Reading a Designed Interface: A Minibinder on a Parcubacteria Methyltransferase

The surface this binder covers is a mixed one: greasy and aromatic patches lie beside a scattering of lysines and other polar groups, spread over several helices and the loops between them. It belongs to 3-demethylubiquinone-9 3-methyltransferase from the unclassified Parcubacteria group, and the sequence shown may be one domain of that protein.

Target sequence: MKPELFLSLRQKIILVGGDHHARDLSEVAYKYLKKQGLNVKMVTYNEKLYDYIHQANLVAKKVSANPGKYCGIVGCNNGFGVTTVCNKYPSVYAVRCDNQQQARKARIINYSNVLTFGASFQNEQKIKKIIDLWLCTDFELSKKNTSRLKRLFKIEQKLNKSFRH

Three regions of the target matter most here. Near its start, Leu5, Phe6, Ser8 and Gln11 lie on a helix, with Lys12 just beyond. In the middle are loop residues such as Lys69, Ser91, Tyr93 and Tyr111. Toward the end, the loop residues Phe139 and Leu141 lead into a helix carrying Lys143, Leu149, Lys150, Phe153, Lys154 and Gln157.

The binder is a small helical protein of 87 residues.

Starting binder: SKEELVKKARERAEKAIDEFIAEGFVNAFDVMFVGMLIFLPENLEKELVEFLEEFLKSEKFKKYMSEDEQEIFKELYEKLKKIVEES

In silico complex, binder last:
């Protein structure tokens, strides 16, 4: 069985963002994925939409609204801020990845649909390898992972009901 | 009532699949994942398996999922069915 046949993220529109610290590496990611023929788009970046909060919101809002259509890659200086912001959105499962092993586990265990990174911990070669492994890995359907996802989804459902009031 | 919960879960899941179809992004892992997202919080594991079995027999499955995605989905369905049966 060819591994590329399980690449659900590669079928989506990949939204790429990054603040002024991560902009250069986010553009590297964009060009790298574009060269592979993937459907990738940079979110808007300008003098009003430049910080990690705006960049994370632009990505996470779309992924949250249609996680079947979108996934995301977003960076800031250390990756903590964009991860925090992205995970405020329902149906967004952002995981910060420093290395290939973390990218693999983010997919296998958490079905991460947003990859986050810290520009201060990355370079062009490392980010490309992290992205490759993140895109080529799907989650492991097992009793353990299913049970954990069930508990997570119950928390998410309960919190969403609370916000609607 | 459980019957009302199942009806709502099925309606939500059908709507999500129809949205995937409308956007042209129907893949096996996303269908499985959205099914789990909707049914598992309500403790509807058996009803999830039944819904997915109906889906893999449906015209939507045949028409909108590639042969490769169909094979992947059948493998995921069998894994989930076994997990639920062992619970």
């Amino acid at each position: 069985m060819k591994p590329e046949l399980f690449l659900s993220l590669r079928q989506k529109i990949i939204l790429v963002g990054g603040d002024h610290h991560a902009r250069d590496l986010s553009e590297v990611a964009y060009k790298y994925l574009k060269k592979q023929g993937l459907n990738v788009k940079m979110v808007t970046y300008n003098e009003k939409l430049y910080d990690y909060i705006h960049q994370a919101n632009l990505v996470a809002k779309k992924v949250s609204a249609n996680p079947g259509k979108y996934c995301g890659i977003v960076g800031c200086n250390n990756g903590f801020g964009v991860t925090t912001v992205c995970n405020k959105y329902p149906s967004v499962y952002a995981v910060r990845c420093d290395n290939q092993q973390q990218a693999r586990k983010a997919r296998i265990i958490n079905y991460s649909n947003v990859l986050t990174f810290g520009a201060s911990f990355q370079n062009e070669q490392k980010i490309k390898k992290i992205i490759d492994l993140w895109l080529c890995t799907d989650f492991e359907l097992s009793k353990k992972n299913t049970s954990r996802l069930k508990r997570l989804f119950k928390i998410e459902q309960k919190l969403n009901k609370s916000f609607r009031h | 009532s459980k019957e009302e919960l199942v009806k709502k879960a099925r309606e939500r899941a059908e709507k999500a699949i129809d949205e995937f179809i409308a956007e042209g992004f129907v893949n096996a892992f996303d269908v499985m994942f959205v099914g789990m997202l909707i049914f598992l919080p309500e403790n509807l594991e058996k009803e999830l398996v039944e819904f997915l079995e109906e889906f893999l027999k449906s015209e939507k499955f045949k028409k909108y999922m590639s042969e490769d995605e169909q094979e992947i989905f059948k493998e995921l369905y069998e894994k989930l069915k076994k997990i639920v049966e062992e619970s």

Its second helix supplies much of the interface. Phe33 meets the target's aromatic residues, Met36 meets Phe139 and Leu141, and Asp30 forms a salt bridge with Lys12. Helix 5 adds Ile72, Leu76, Lys79 and Ile83. All structures and binding outcomes below are computed, not measured, so read each one as a prediction. Each variant is compared with the template, the best design so far, and replaces it only if it is predicted to bind better.

1. Leu37→Trp: a much worse binder, by prediction. The template keeps Leu37, a helix 2 residue that touches the target's Phe153. With Trp there, the model finds no dependable placement for the binder, so the new contacts can't be read. A broad, rigid ring system is probably hard to accommodate at this spot.

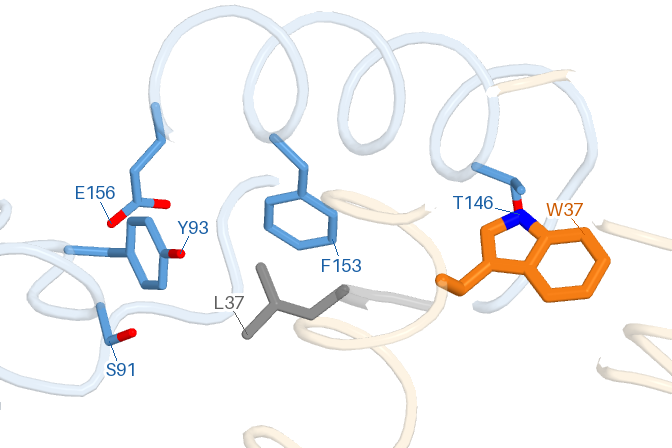
Leu37→Trp laid onto the earlier design's pose, with the old side chain in gray, the new one in orange, and target residues including Ser91, Tyr93, Phe153 and Glu156 in blue. Dashes in these pictures mark polar contacts in a single prediction; some don't hold up in repeat predictions, and the text doesn't count them.

2. For Ile83→Asp, the predicted change in binding is a large decrease, and the template stands. Ile83, on helix 5, rests against the target's Leu141, Ser142 and Lys143. No reliable pose emerges for the variant. Asp could in principle attract Lys143, but it gives up the greasy surface that Ile offers Leu141, and that loss probably weighs more.

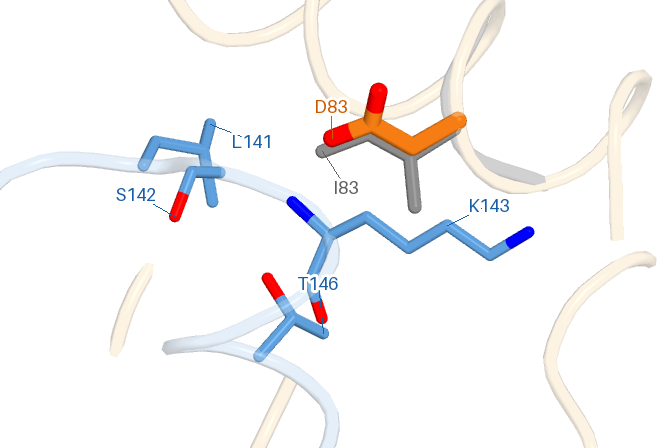
Ile83→Asp laid onto the earlier design's pose, near the target's Leu141, Ser142, Lys143 and Thr146.

3. Introducing Phe33→Met into the binder lowers its predicted affinity for the target, so Phe33 stays in the template. This helix 2 residue sits among the target's Tyr93, Tyr111, Leu149 and Phe153. Met still reaches Tyr111 and Leu149 but loses Tyr93 and Phe153. Met is greasy too, but it lacks the flat ring that probably suits these aromatic neighbors.

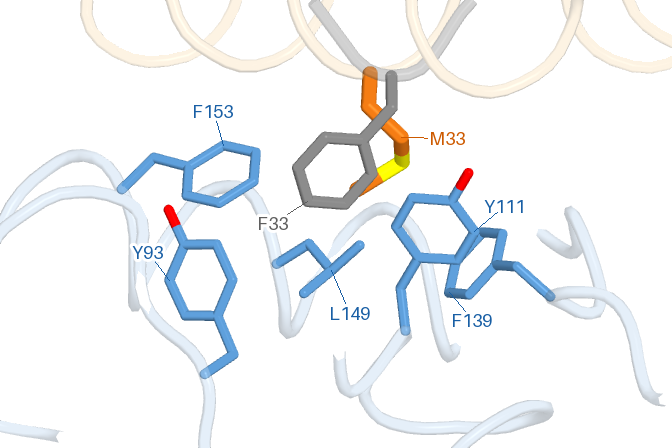
Close-up of Phe33→Met with the target's Tyr93, Tyr111, Phe139, Leu149 and Phe153.

4. The predicted grip of the Leu37→Phe variant on the target loosens greatly, and Leu37 remains. As with Trp, the modelled complex is too uncertain to show what replaces the contact with the target's Phe153. Phe is smaller than Trp yet fares badly too, which suggests that aromatic rings in general are poorly suited to position 37.

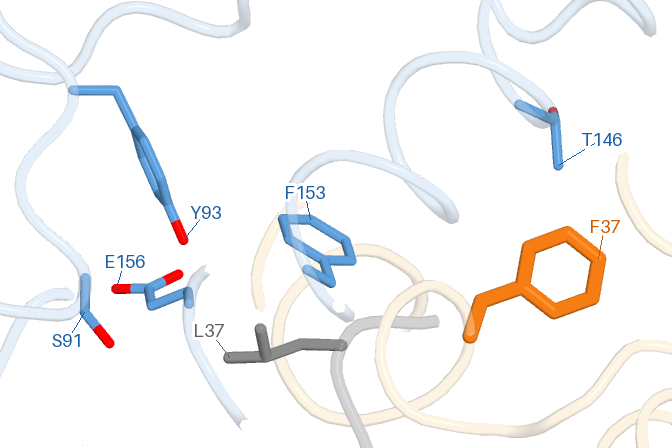
Leu37→Phe laid onto the earlier design's pose, with the target's Ser91, Tyr93, Thr146, Phe153 and Glu156.

5. Within the binder, the Ile83→Val change greatly decreases its predicted affinity for the target, and the template is unchanged. Val is greasy like Ile and only slightly smaller, yet the model loses confidence in how the binder sits. Perhaps Ile's full size is needed against the target's Leu141, but with no dependable contacts to compare, so large a drop isn't really explained.

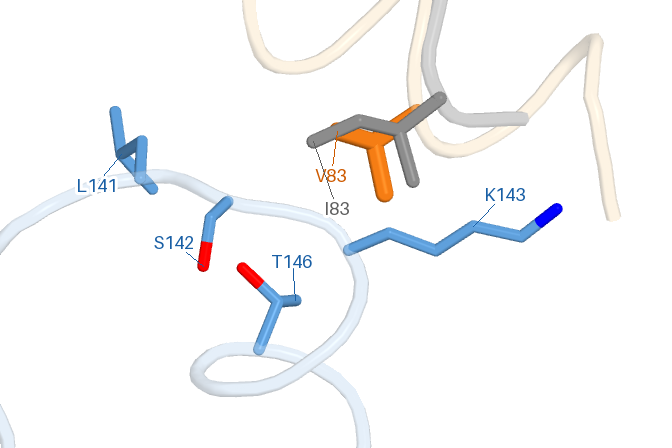
Close-up of Ile83→Val with the target's Leu141, Ser142, Lys143 and Thr146.

6. Here Phe29→Tyr is examined. Binding to the target is predicted to be enhanced by it, and Tyr29 joins the template. Position 29 lies on helix 2, and both side chains touch the same target residues: Tyr111, Asp138 and Phe139. The contacts therefore don't account for the gain. Tyr keeps the ring and adds a hydroxyl, which may be more at ease than bare Phe beside polar groups such as Asp138.

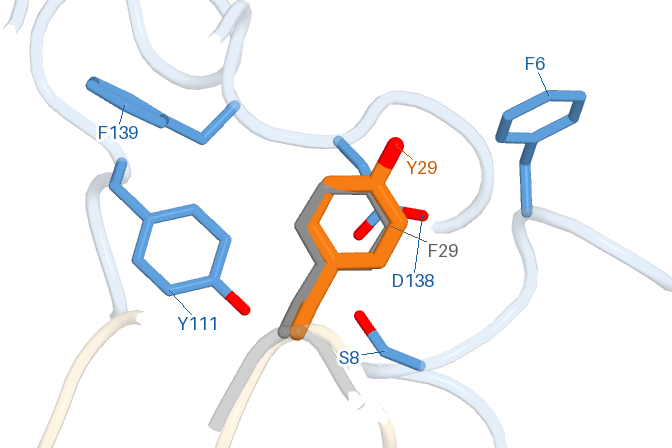
Close-up of Phe29→Tyr with the target's Phe6, Ser8, Tyr111, Asp138 and Phe139.

7. Asn43→Lys: a much worse binder, by prediction, so Asn43 is retained. In the template this loop residue hydrogen-bonds to two target lysines, Lys150 and Lys154. No trustworthy pose is found for the variant. The likely trouble is charge, since a third positive group beside two others should be repelled.

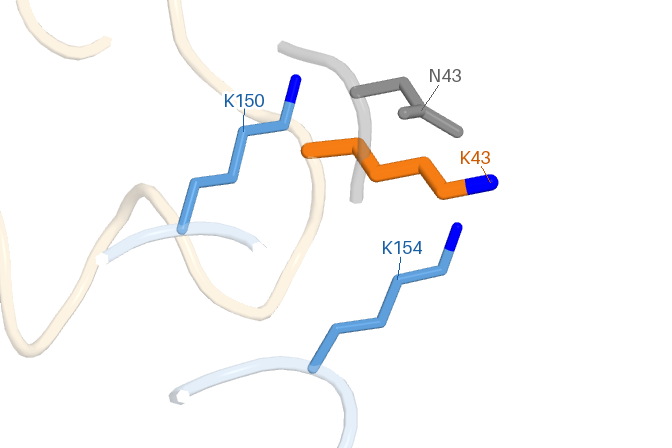
Close-up of Asn43→Lys with the target's Lys150 and Lys154.

8. For Phe33→Lys, the predicted change in binding is a large decrease, and the template keeps Phe33. Of the four target residues Phe33 touches, Lys holds on to Tyr111 alone. Elsewhere, Ile72 gains the target's Phe6 while Asn27 loses its hydrogen bond to Gln11. A charged side chain is probably a poor substitute for a ring in this greasy, aromatic pocket, and it fares worse than Met did.

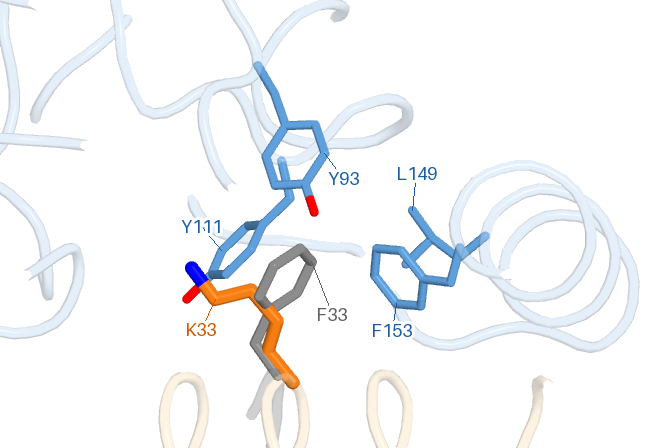
Close-up of Phe33→Lys with the target's Tyr93, Tyr111, Leu149 and Phe153.

9. Introducing Ile83→Gln into the binder greatly lowers its predicted affinity for the target, and Ile83 stays. Once more the model can't settle on a pose, so the fate of the contacts with the target's Leu141, Ser142 and Lys143 is unknown. Gln is uncharged, so the trouble with Asp was probably not charge alone; a polar group seems a weak partner for Leu141.

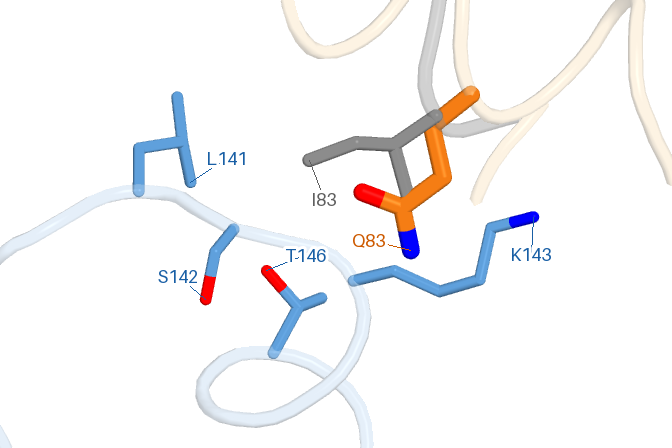
Ile83→Gln laid onto the earlier design's pose, near the target's Leu141, Ser142, Lys143 and Thr146.

10. The predicted grip of the Leu37→Arg variant on the target tightens, and Arg37 enters the template alongside Tyr29. Leu37 touches only the target's Phe153. Arg37 keeps that contact, adds Ser91, hydrogen-bonds to Ser91 and Tyr93, and forms a salt bridge with Glu156. Ile72 also picks up Phe6. A long, flexible, positively charged side chain probably suits this spot because it can satisfy polar partners while still lying against Phe153.

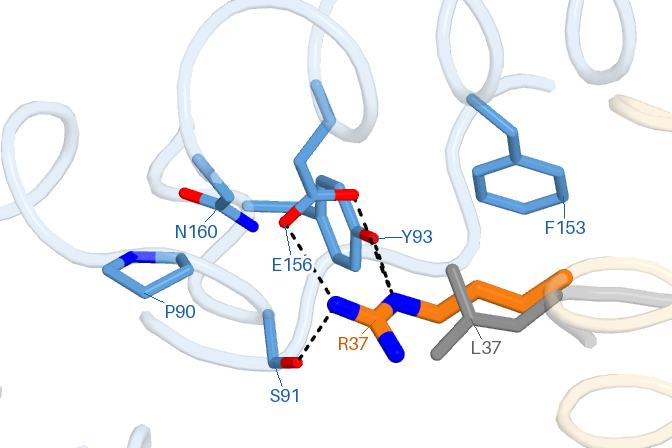
Close-up of Leu37→Arg with the target's Pro90, Ser91, Tyr93, Phe153, Glu156 and Asn160.

11. Within the binder, the Leu80→Ile change does not alter its predicted affinity for the target, so the template carries on with Leu80. Both side chains, on helix 5, touch the target's Leu141. They are equally greasy and the same size, differing only in where they branch, which probably makes them interchangeable here.

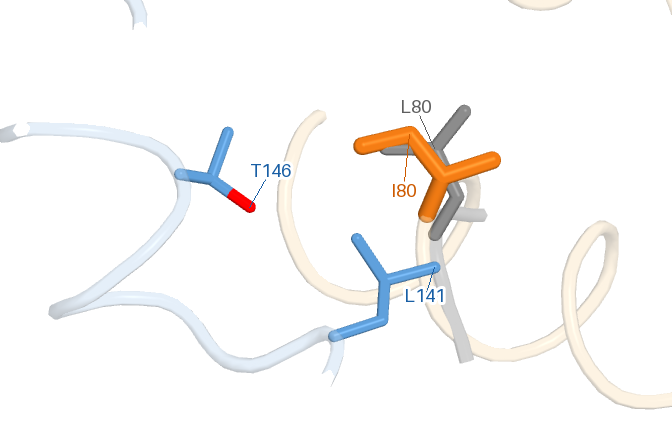
Close-up of Leu80→Ile with the target's Leu141 and Thr146.

12. Here Pro41→Tyr is examined. Binding to the target is predicted to be diminished by it, and Pro41 is kept. Pro41, on helix 2, touches the target's Phe153 and Lys154; Tyr keeps both and adds Gln157. Meanwhile Ile72 loses Phe6. More contact at the changed position evidently doesn't guarantee better predicted binding, and these contacts don't clearly explain the drop.

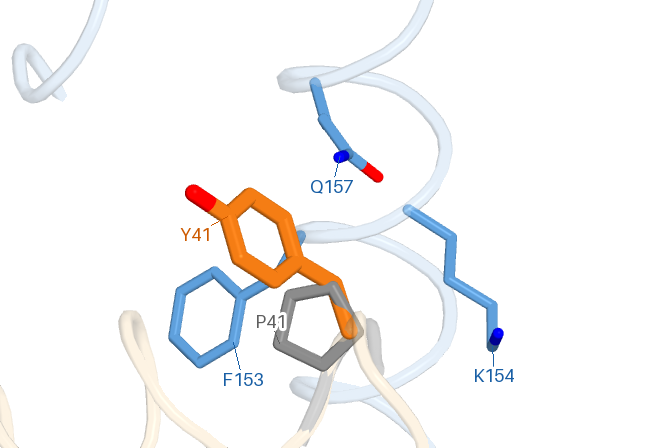
Close-up of Pro41→Tyr with the target's Phe153, Lys154 and Gln157.

13. Leu40→Val: a much worse binder, by prediction, and the template holds. Both side chains, on helix 2, touch the target's Lys150. The recorded loss is at a neighbor, where Met36 no longer reaches Phe139. Val is shorter than Leu, which may disturb the fit nearby, though the contacts alone hardly explain so large an effect.

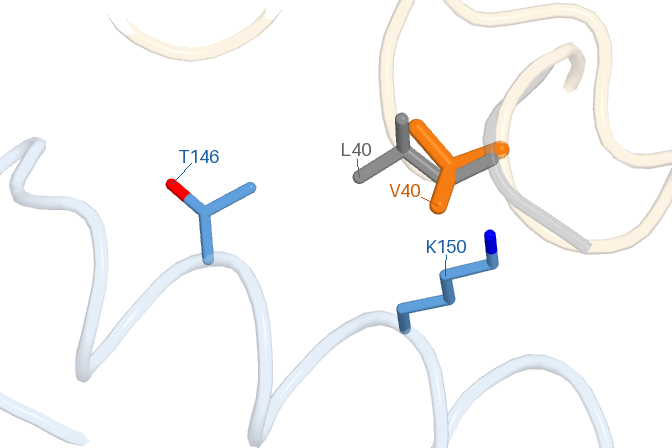
Close-up of Leu40→Val with the target's Thr146 and Lys150.

14. For Asn27→Ala, the predicted change in binding is essentially none, so Asn27 remains. This loop residue touches the target's Ser8 and hydrogen-bonds to Gln11. Ala keeps the first contact and can't make the second. Phe25 also loses Lys69, and Ile72 loses Phe6. That such losses cost so little suggests that none of these contacts is critical by itself.

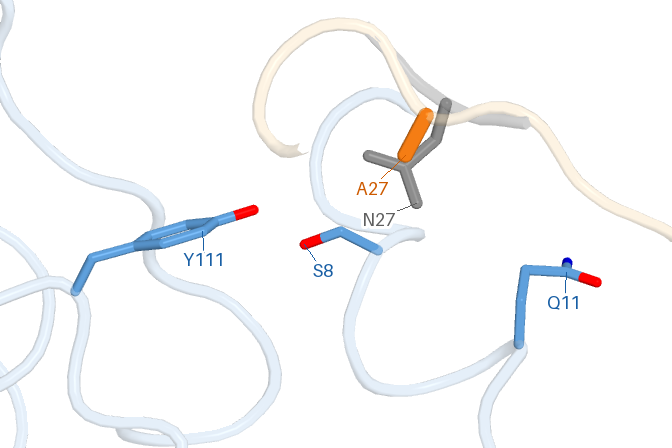
Close-up of Asn27→Ala with the target's Ser8, Gln11 and Tyr111.

15. Introducing Arg37→Gln into the binder keeps its predicted affinity for the target about the same, and Arg37 stays in the template. Gln retains the hydrogen bonds to Ser91 and Tyr93 and the contact with Phe153. It gives up the salt bridge with Glu156 and gains Phe163. The shared hydrogen bonds probably matter more here than the positive charge.

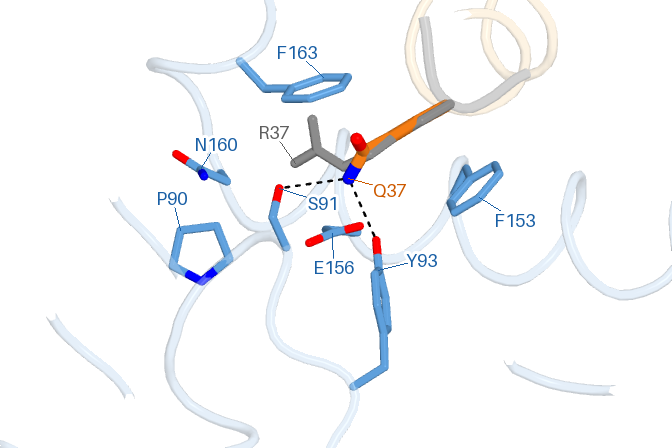
Close-up of Arg37→Gln with target residues including Ser91, Tyr93, Phe153, Glu156 and Phe163.

16. The predicted grip of the Glu45→Phe variant on the target loosens, and Glu45 is retained. From helix 3, Glu45 forms a salt bridge with the target's Lys150. Phe still touches that lysine but has no charge to offer it, which is probably the main cost. Asn43 also loses its hydrogen bond to Lys154.

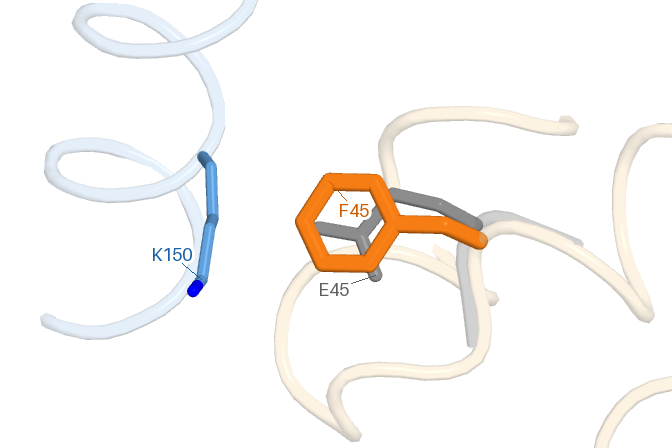
Close-up of Glu45→Phe with the target's Lys150.

17. Within the binder, the Met36→Asn change greatly decreases its predicted affinity for the target, and the template keeps Met36. Met36, on helix 2, rests on the target's Phe139 and Leu141. Asn loses both and makes only a faint contact with Phe153. Contacts made by Phe25, Phe33 and Asn43 thin out as well. A short polar side chain is probably a poor match for this greasy patch.

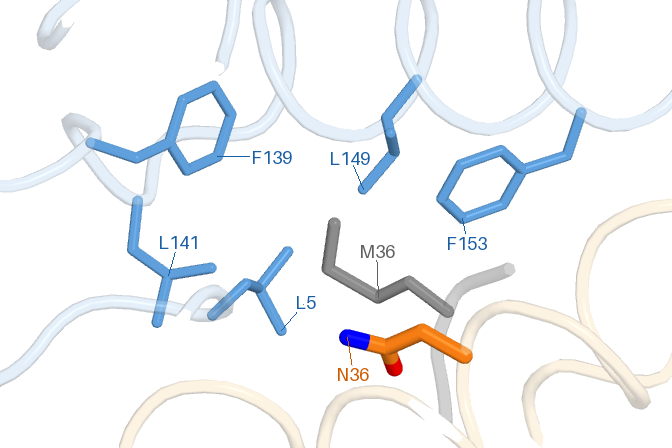
Close-up of Met36→Asn with the target's Leu5, Phe139, Leu141, Leu149 and Phe153.

The best design overall is therefore the template carrying Tyr29 and Arg37, and its predicted binding is far better than that of the starting binder.

Final binder: SKEELVKKARERAEKAIDEFIAEGFVNAYDVMFVGMRIFLPENLEKELVEFLEEFLKSEKFKKYMSEDEQEIFKELYEKLKKIVEES

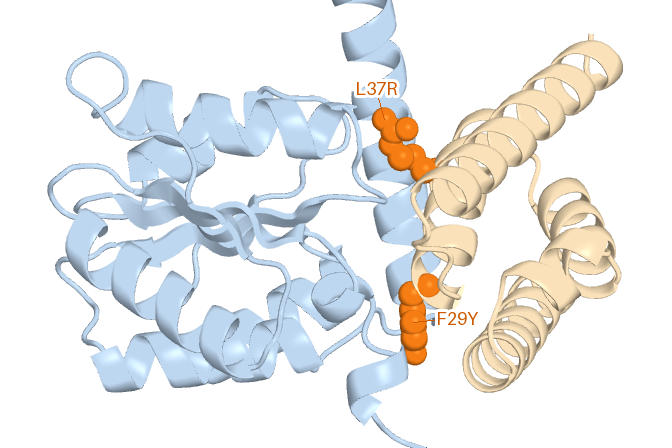
The whole final complex, with the target in pale blue, the binder in pale orange, and the side chains that differ from the start as orange spheres.

What does this target want from a binder? The predictions favor a greasy core with polar and charged groups around it. At position 33, keep an aromatic ring against Tyr93, Tyr111, Leu149 and Phe153; Met is a weaker stand-in and Lys a poor one. At 36, a long greasy side chain suits Phe139 and Leu141. Position 83 favors Ile over Val, Gln and Asp, although the reason is uncertain because none of those variants gives a dependable pose. Leu40 is also best left alone, while Leu and Ile serve equally at 80.

Around that core, position 37 favors a long polar side chain that reaches Ser91 and Tyr93: Arg and Gln are predicted to do about equally well, while Phe and Trp are best avoided. Tyr is preferred to Phe at 29. Facing Lys150 and Lys154, the binder does well with Glu at 45 and neutral Asn at 43, and added positive charge there should be avoided. Pro41 is preferred to Tyr, whereas position 27 tolerates Ala. The salt bridges from Glu23 to Lys69 and from Asp30 to Lys12 look sensible, but no variant tests them.